Antibody Fv design against a Bacteroidota acyl carrier protein

Target acyl carrier protein: MEDKFLSLFREQFMETDIAAINHNTEFRTIGEWSSLLALCVIAMVDENYGVKLSDVDMKSCTRVADIYSIVSSRS

Starting Fv, numbered sequentially along each chain: VH: DVQLQESGPGLVKPSQSLSLTCTVTGYSITGRDLLNWIRQFPGNELEWMGYIIGKRVTSYNPSLKSRISITRDTSKNQFFLQLNPVTTEDTATYYCARSDLSPDSLDYWGQGTLVTVSA VL: DIKMTQSPSLMSASPGEKVTMTCSASSSNGYLYWYQQKPRSSPKPWIYLISNLVSGVPARFSGSGSGTSYSLTISSMEAEDAATYYCQQFNFEIMTFGAGTKLEIK

Here is the predicted structure of the unmutated complex.
Amino acid sequence: MEDKFLSLFREQFMETDIAAINHNTEFRTIGEWSSLLALCVIAMVDENYGVKLSDVDMKSCTRVADIYSIVSSRS
Amino acid sequence: DVQLQESGPGLVKPSQSLSLTCTVTGYSITGRDLLNWIRQFPGNELEWMGYIIGKRVTSYNPSLKSRISITRDTSKNQFFLQLNPVTTEDTATYYCARSDLSPDSLDYWGQGTLVTVSA
Amino acid sequence: DIKMTQSPSLMSASPGEKVTMTCSASSSNGYLYWYQQKPRSSPKPWIYLISNLVSGVPARFSGSGSGTSYSLTISSMEAEDAATYYCQQFNFEIMTFGAGTKLEIK
Repeated sequence: MEDKFLSLFREQFMETDIAAINHNTEFRTIGEWSSLLALCVIAMVDENYGVKLSDVDMKSCTRVADIYSIVSSRS
Repeated sequence: DVQLQESGPGLVKPSQSLSLTCTVTGYSITGRDLLNWIRQFPGNELEWMGYIIGKRVTSYNPSLKSRISITRDTSKNQFFLQLNPVTTEDTATYYCARSDLSPDSLDYWGQGTLVTVSA
Repeated sequence: DIKMTQSPSLMSASPGEKVTMTCSASSSNGYLYWYQQKPRSSPKPWIYLISNLVSGVPARFSGSGSGTSYSLTISSMEAEDAATYYCQQFNFEIMTFGAGTKLEIK
């Protein structure tokens, strides 16, 4: 479950060394991170988990694991 | 060769529903494609209507929120516009267009389809 | 809530003249793009992310700006540049187009 999420999250990046992205990564510190990347993550979560993340949900998160915590609690 | 093509009725009566299809050929739609509907009024003003990304994550122009629905069928490589109800003020050329988030522009547009709303 | 103002709405230029048109946004929270549209054609992407030319766009075009003020410049007008140019801003939730600047050849 959590490993699947990390793999899907990593897939949203096109120019970042995905080995540097882990559950504890503060995702906004990744250079490629942007509001467009956040949109891709929201779409991925909806498609794979049936969970609709809001802008407020994303703003409450700092680490990759924080996003998964919301996703798992609502799926 | 990427191509987007709009299809649907060219004439709709007021108070009815407008339904349009965008068919995408030349590649398979991905979860990074922002799929848009844009319309152009007779005076050439462009209005972005909304987008869909992924299976069902949407955003709509606030002026249309109560009347618009954008959906897609992943198995047919198509996405759809529904606008209900329509008035004569909805007469416009309707375009589908996509944004590949890597360059972030609306890089492929359909040819456009004229929809006239008239009694 | 982004409002886009393009100026002028209509302008003319002779071959070889420098052309500048402007686009103002009510907010700086987004990405700025330009499209060229000729009669009976769909808009074409022209400039992305303020200043980057789309592949195939002639080098005489340039885009600039920051904050809420942006411009498209043609260093030397050519007849084929006669078109309507639209600016567009995207703040990741909504896209907003300007009303357009129609550029005519004298």

All structures and binding effects described here are predicted by computation rather than measured in a laboratory.

1. What happens when the first loop of each chain changes, with heavy Gly31Pro/Leu34Ala and light Tyr31Phe?

Result: The candidate ranks lower than the starting design, which remains the incumbent. Originally, heavy Leu34 grazes target Leu39, light Tyr31 grazes target Ser34, and heavy Gly31 has no stable contact. The candidate cannot be placed reliably on the target, so the contacts single out no culprit.

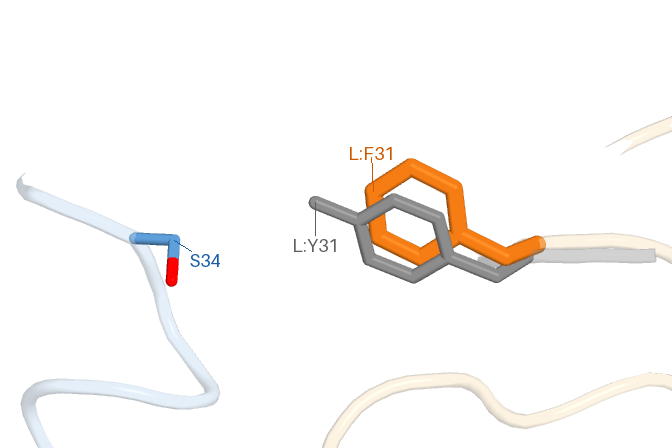
Light Tyr31Phe near target Ser34, overlaid on the earlier pose, with the old side chain gray, the new one orange and the target blue. In every panel, a dashed line is a polar contact in that particular model; the text goes by what most predictions agree on, which may be fewer bonds.

2. How does heavy Arg32Lys, in CDR-H1, compare?

Result: It is predicted to be tolerated, without displacing the incumbent. Arginine hydrogen-bonds to the backbone of target Gln12 and rests against Met14 and Cys40. Lysine bonds to the backbone of target Glu11 and rests against Gln12 and Cys40, while heavy Leu101 picks up Met14. Either long, positive donor seems to serve.

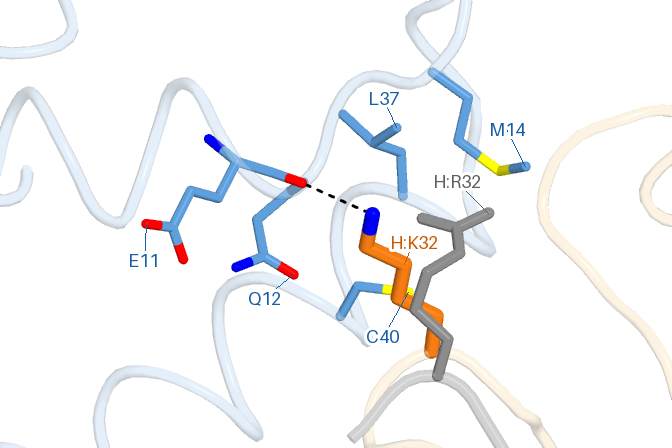
Heavy Arg32Lys with target Glu11, Gln12, Met14, Leu37 and Cys40.

3. What does a larger ring in CDR-L3, light Phe92Trp, do?

Result: The candidate scores level with the incumbent and is not kept. Both rings touch target Ser35, but tryptophan trades Leu36 for Ala38, Leu39 and Ile42. Covering more hydrophobic surface brings no predicted gain.

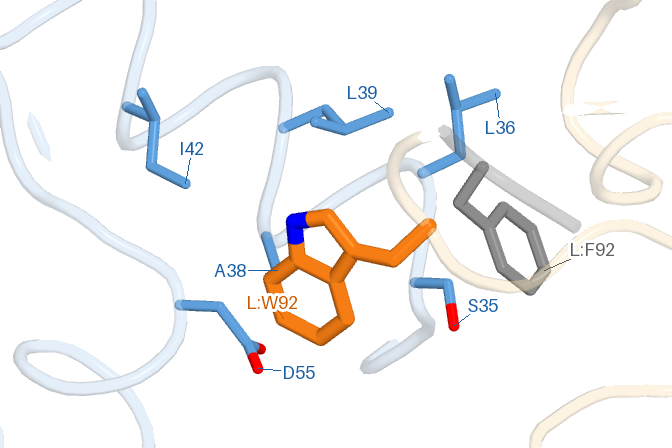
Light Phe92Trp with target Ser35, Leu36, Ala38, Leu39, Ile42 and Asp55.

4. How does an acid in CDR-L1, light Tyr31Glu, fare?

Result: It is computed to be strongly favorable and becomes the incumbent. Where tyrosine only brushes target Ser34, glutamate hydrogen-bonds to both the backbone and the side chain of target Ser35. That serine begins a helix, where exposed backbone NH groups typically welcome a carboxylate, a likely reason for the gain. Light Phe92 also shifts from target Ser35 to Leu39 and Ile42.

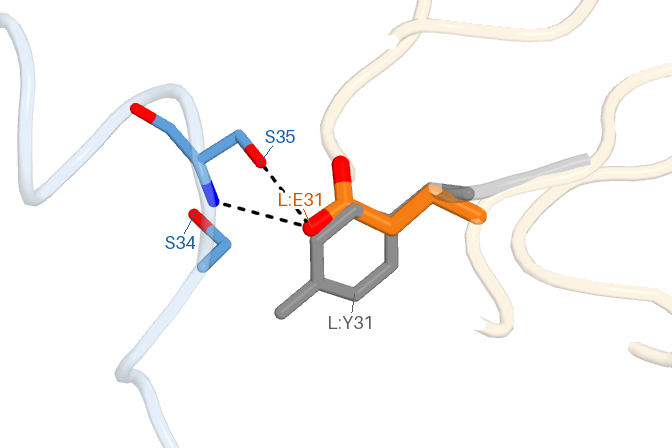
Light Tyr31Glu with target Ser34 and Ser35, the old binder overlaid on the new pose.

5. Does light Ile50Val, in CDR-L2, make a difference?

Result: The ranking is essentially unchanged, and isoleucine stays. Neither side chain holds a contact with the target. Elsewhere, light Phe90 meets target Leu36 and heavy Arg56 nears the like-charged target Lys52, with no net predicted effect.

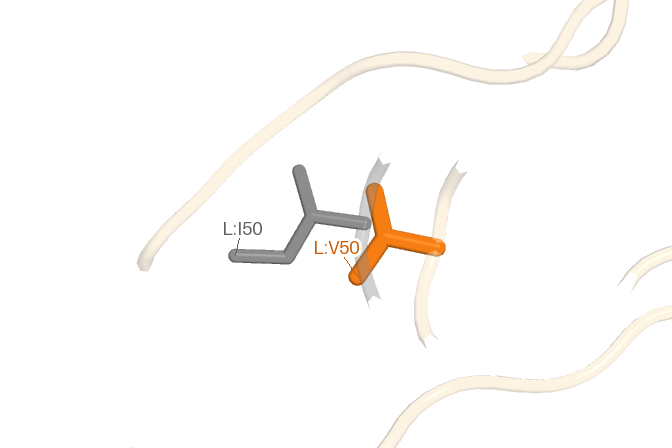
Light Ile50Val, with no target residue close enough to draw.

6. What about heavy Lys55Glu/Leu101Pro/Asp104Glu, spanning CDR-H2 and CDR-H3?

Result: The set is computed to be neutral and is dropped. Heavy Lys55 lies against target Glu47, so glutamate there brings like charges together. Heavy Pro101 keeps leucine's contact with target Cys40 and adds Leu36. Heavy Glu104 loses aspartate's hydrogen bond to target Ser34 and only skims Leu36. Better packing may offset the polar losses.

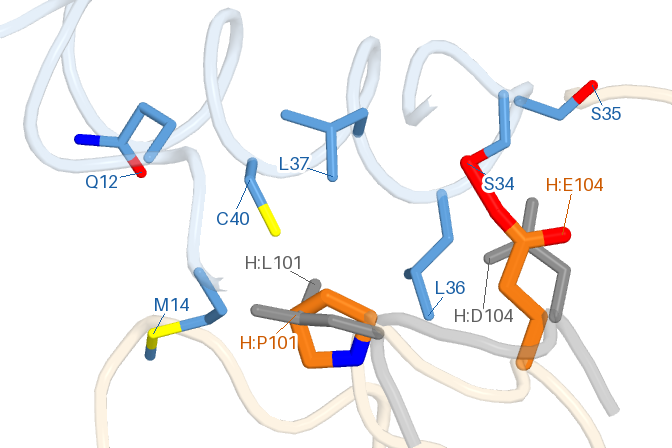
Heavy Leu101Pro/Asp104Glu with target Gln12, Met14, Ser34, Ser35, Leu36, Leu37 and Cys40.

7. How does the design respond to heavy Arg32Pro/Ser99Pro/Ser102Asp, in CDR-H1 and CDR-H3?

Result: It scores far below the incumbent, and no dependable pose emerges. In the incumbent, heavy Arg32 bonds to the backbone of target Glu11 and lies against Met14 and Cys40, while heavy Ser99 and Ser102 graze target Leu36 and Glu15, respectively. Losing the donor, constraining the loops and placing an acid near Glu15 could each contribute.

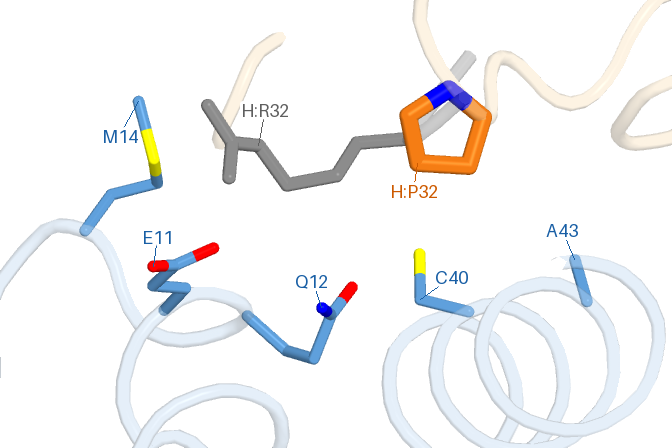
Heavy Arg32Pro with target Glu11, Gln12, Met14, Cys40 and Ala43.

8. What does light Phe92Trp do now that light Glu31 is present?

Result: This time it is computed to be unfavorable, so phenylalanine stays. Both rings contact target Leu39, Ile42 and Asp55, but tryptophan exchanges Ala38 for Ser35. It may crowd the serine that light Glu31 now holds, which would explain why the same substitution was tolerated earlier.

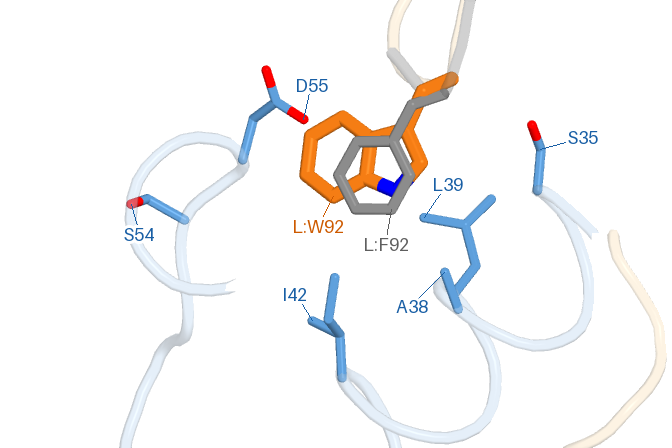
Light Phe92Trp with target Ser35, Ala38, Leu39, Ile42, Ser54 and Asp55.

9. What follows from heavy Leu101Pro with light Phe90Met/Phe92Leu, all in the third loops?

Result: The combination is predicted to be advantageous and becomes the incumbent. Heavy Pro101 adds target Leu37 to the existing Cys40 contact. Light Met90 keeps target Ser35 and swaps Leu39 for Leu36. Light Leu92 retains target Ala38, Leu39 and Asp55, releases Ile42, and gains Ser35 and Met58. Aliphatic side chains may fit this helical surface more closely than flat rings, though no single substitution can be credited.

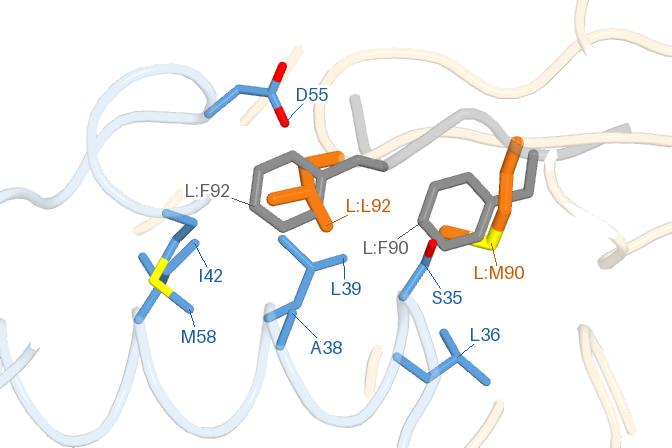
Light Phe90Met/Phe92Leu with target Ser35, Leu36, Ala38, Leu39, Ile42, Asp55 and Met58.

10. Where does heavy Leu34Gly/Ser99Val/Asp104Ser, in CDR-H1 and CDR-H3, rank?

Result: It ranks far lower and is discarded. Heavy Leu34 sits against target Leu36 and Leu39, and glycine gives up both. Heavy Val99 meets target Leu36 more fully than serine did, and heavy Ser104 brushes target Ser34 and Leu36 where aspartate had no lasting contact. Heavy Pro101, however, loses target Leu37. A hydrophobic gap at heavy 34 is a plausible but unisolated cause.

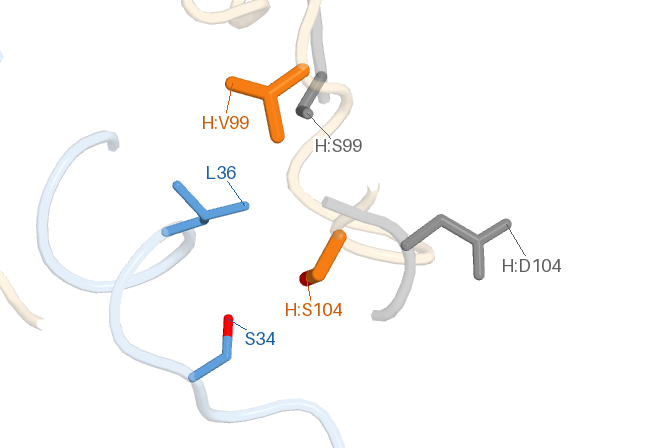
Heavy Ser99Val/Asp104Ser with target Ser34 and Leu36.

11. What is the effect of heavy Arg56Tyr, in CDR-H2?

Result: The substitution is predicted to be damaging, and arginine stays. Arginine forms a salt bridge with target Asp46, despite lying near the positive target Lys52. Tyrosine makes only glancing contact with either. Losing the ion pair apparently costs more than relieving the repulsion saves.

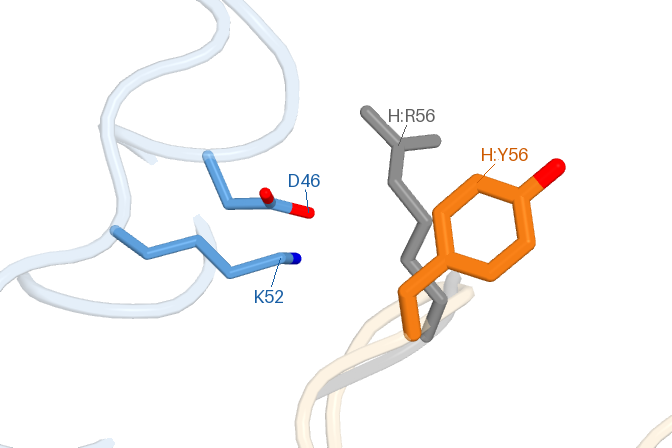
Heavy Arg56Tyr with target Asp46 and Lys52.

12. How does light Glu31His compare?

Result: Histidine scores far below glutamate and is not adopted. It still touches target Ser34 and Ser35 and hydrogen-bonds to the Ser35 side chain, but the backbone bond disappears. Light Met90 also loses target Leu36. This suggests that the carboxylate's hold on the start of the helix matters more than polarity alone.

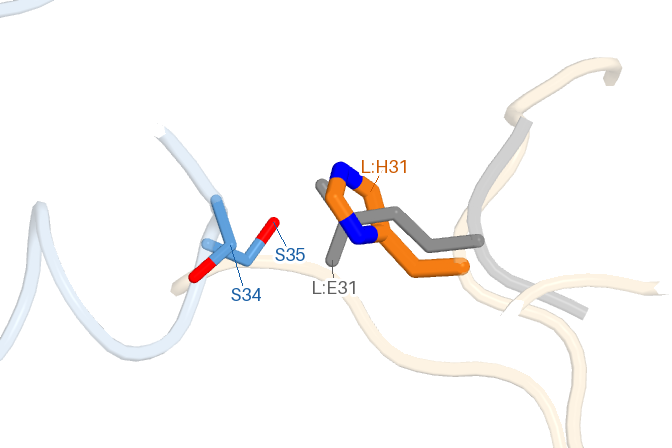
Light Glu31His with target Ser34 and Ser35.

13. What comes of removing a CDR-L3 side chain, with light Asn91Gly?

Result: The candidate scores above the incumbent and replaces it. Asparagine only skims target Ser35, and glycine has no persistent contact. Nearby, light Glu93 gains a hydrogen bond to the backbone of target Asp55, while heavy Val57 loses contact with target Ala43. Glycine's backbone freedom may let the loop reach that new bond.

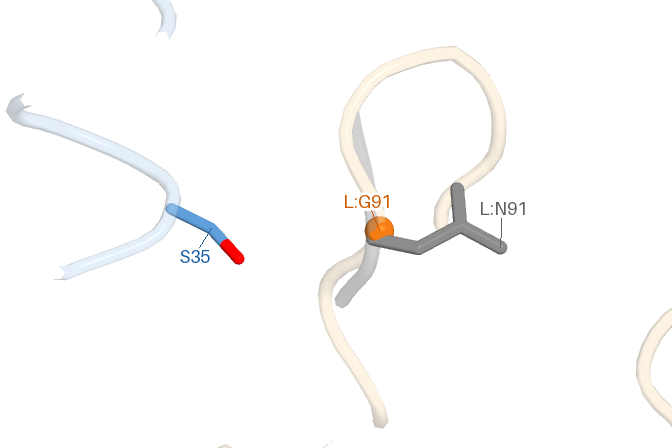
Light Asn91Gly with target Ser35.

14. How does heavy Asp100Ser/Ser102Gly/Asp107Glu, all in CDR-H3, fare?

Result: The set is computed to be favorable and is carried forward. Heavy Ser100 grazes target Leu36 just as aspartate did, heavy Gly102 newly brushes target Met14 and Glu15, and heavy 107 stays out of contact. These faint contacts do not explain the gain. Loop shape or reduced negative charge near an acidic target might.

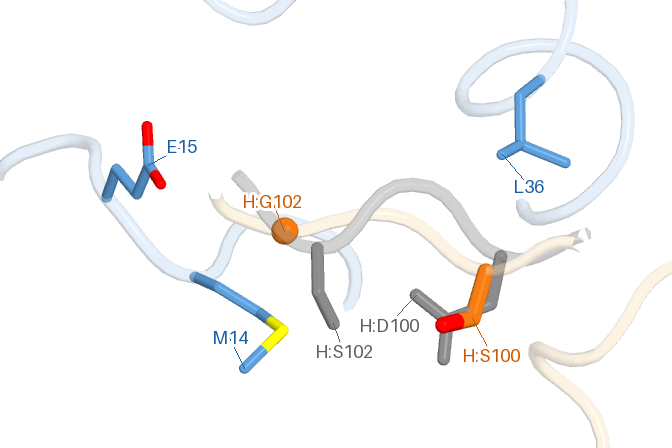
Heavy Asp100Ser/Ser102Gly with target Met14, Glu15 and Leu36.

15. What does a charge reversal, heavy Arg56Asp, do?

Result: It is predicted to be tolerated, with no advantage, so arginine remains. Aspartate forms a salt bridge with target Lys52 and sits near the like-charged Asp46, mirroring arginine's arrangement. Either charge finds a partner here, which may be why both fare better than tyrosine.

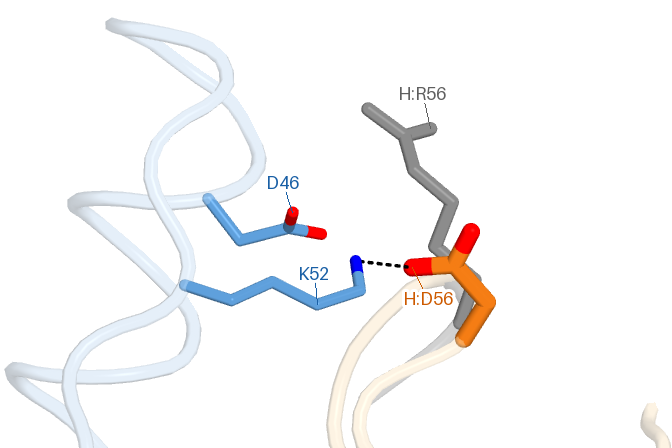
Heavy Arg56Asp with target Asp46 and Lys52.

16. What happens with heavy Pro101Thr and light Glu31Asn/Leu92Phe?

Result: The candidate ranks far lower, and the incumbent stands. Heavy Thr101 keeps target Leu36 but loses Leu37 and Cys40. The shorter, neutral light Asn31 forfeits the hydrogen bonds to target Ser35. Light Phe92 leaves target Ser35, Ala38 and Leu39 for Ile42 and Ser54, retaining Asp55 and Met58, and light Glu93 loses its hold on target Asp55. The blame cannot be divided, though the histidine result points to light 31 as a contributor.

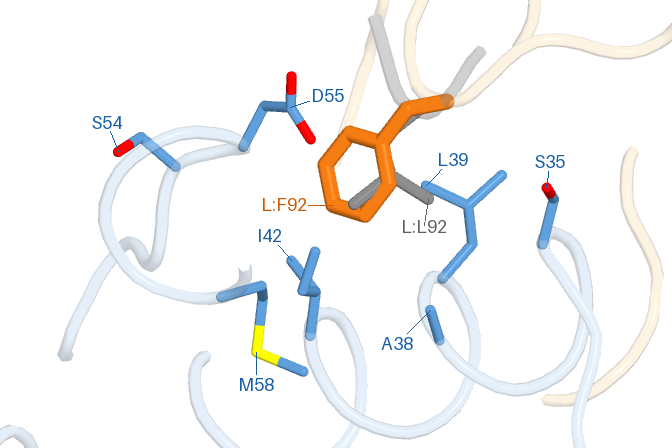
Light Leu92Phe with target Ser35, Ala38, Leu39, Ile42, Ser54, Asp55 and Met58.

The best design is candidate 14, carrying heavy Asp100Ser/Leu101Pro/Ser102Gly/Asp107Glu and light Tyr31Glu/Phe90Met/Asn91Gly/Phe92Leu. It ranks far higher than the start, with a confidently predicted interface.

Final sequences: VH: DVQLQESGPGLVKPSQSLSLTCTVTGYSITGRDLLNWIRQFPGNELEWMGYIIGKRVTSYNPSLKSRISITRDTSKNQFFLQLNPVTTEDTATYYCARSSPGPDSLEYWGQGTLVTVSA VL: DIKMTQSPSLMSASPGEKVTMTCSASSSNGELYWYQQKPRSSPKPWIYLISNLVSGVPARFSGSGSGTSYSLTISSMEAEDAATYYCQQMGLEIMTFGAGTKLEIK

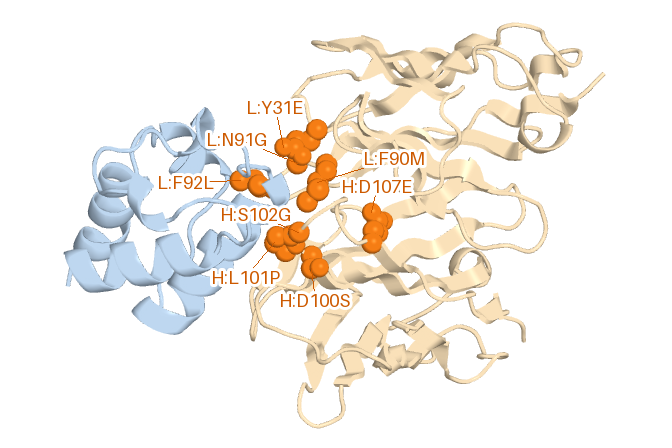
The final complex, with the target pale blue, the binder pale orange and side chains that differ from the start as orange spheres.

What does this target want from a binder? Above all, the predictions favor glutamate at light 31, bonded to the backbone and side chain of target Ser35. They also favor nonpolar cover along target Leu36 to Ala43, supplied by heavy Leu34, Tyr51, Ile53, Val57 and Pro101 and light Met90 and Leu92, although these are not ranked individually. Around that patch, they support a long positive donor at heavy 32 for the backbone of target Glu11 or Gln12, either charge at heavy 56 for target Asp46 or Lys52, and glycine at light 91, with light Glu93 reaching the backbone of target Asp55.

The predictions disfavor histidine or tyrosine at light 31, tyrosine at heavy 56, and tryptophan at light 92 once light Glu31 is present. Shrinking heavy Leu34 and putting proline at heavy 32 also look risky, though that evidence comes only from combined substitutions.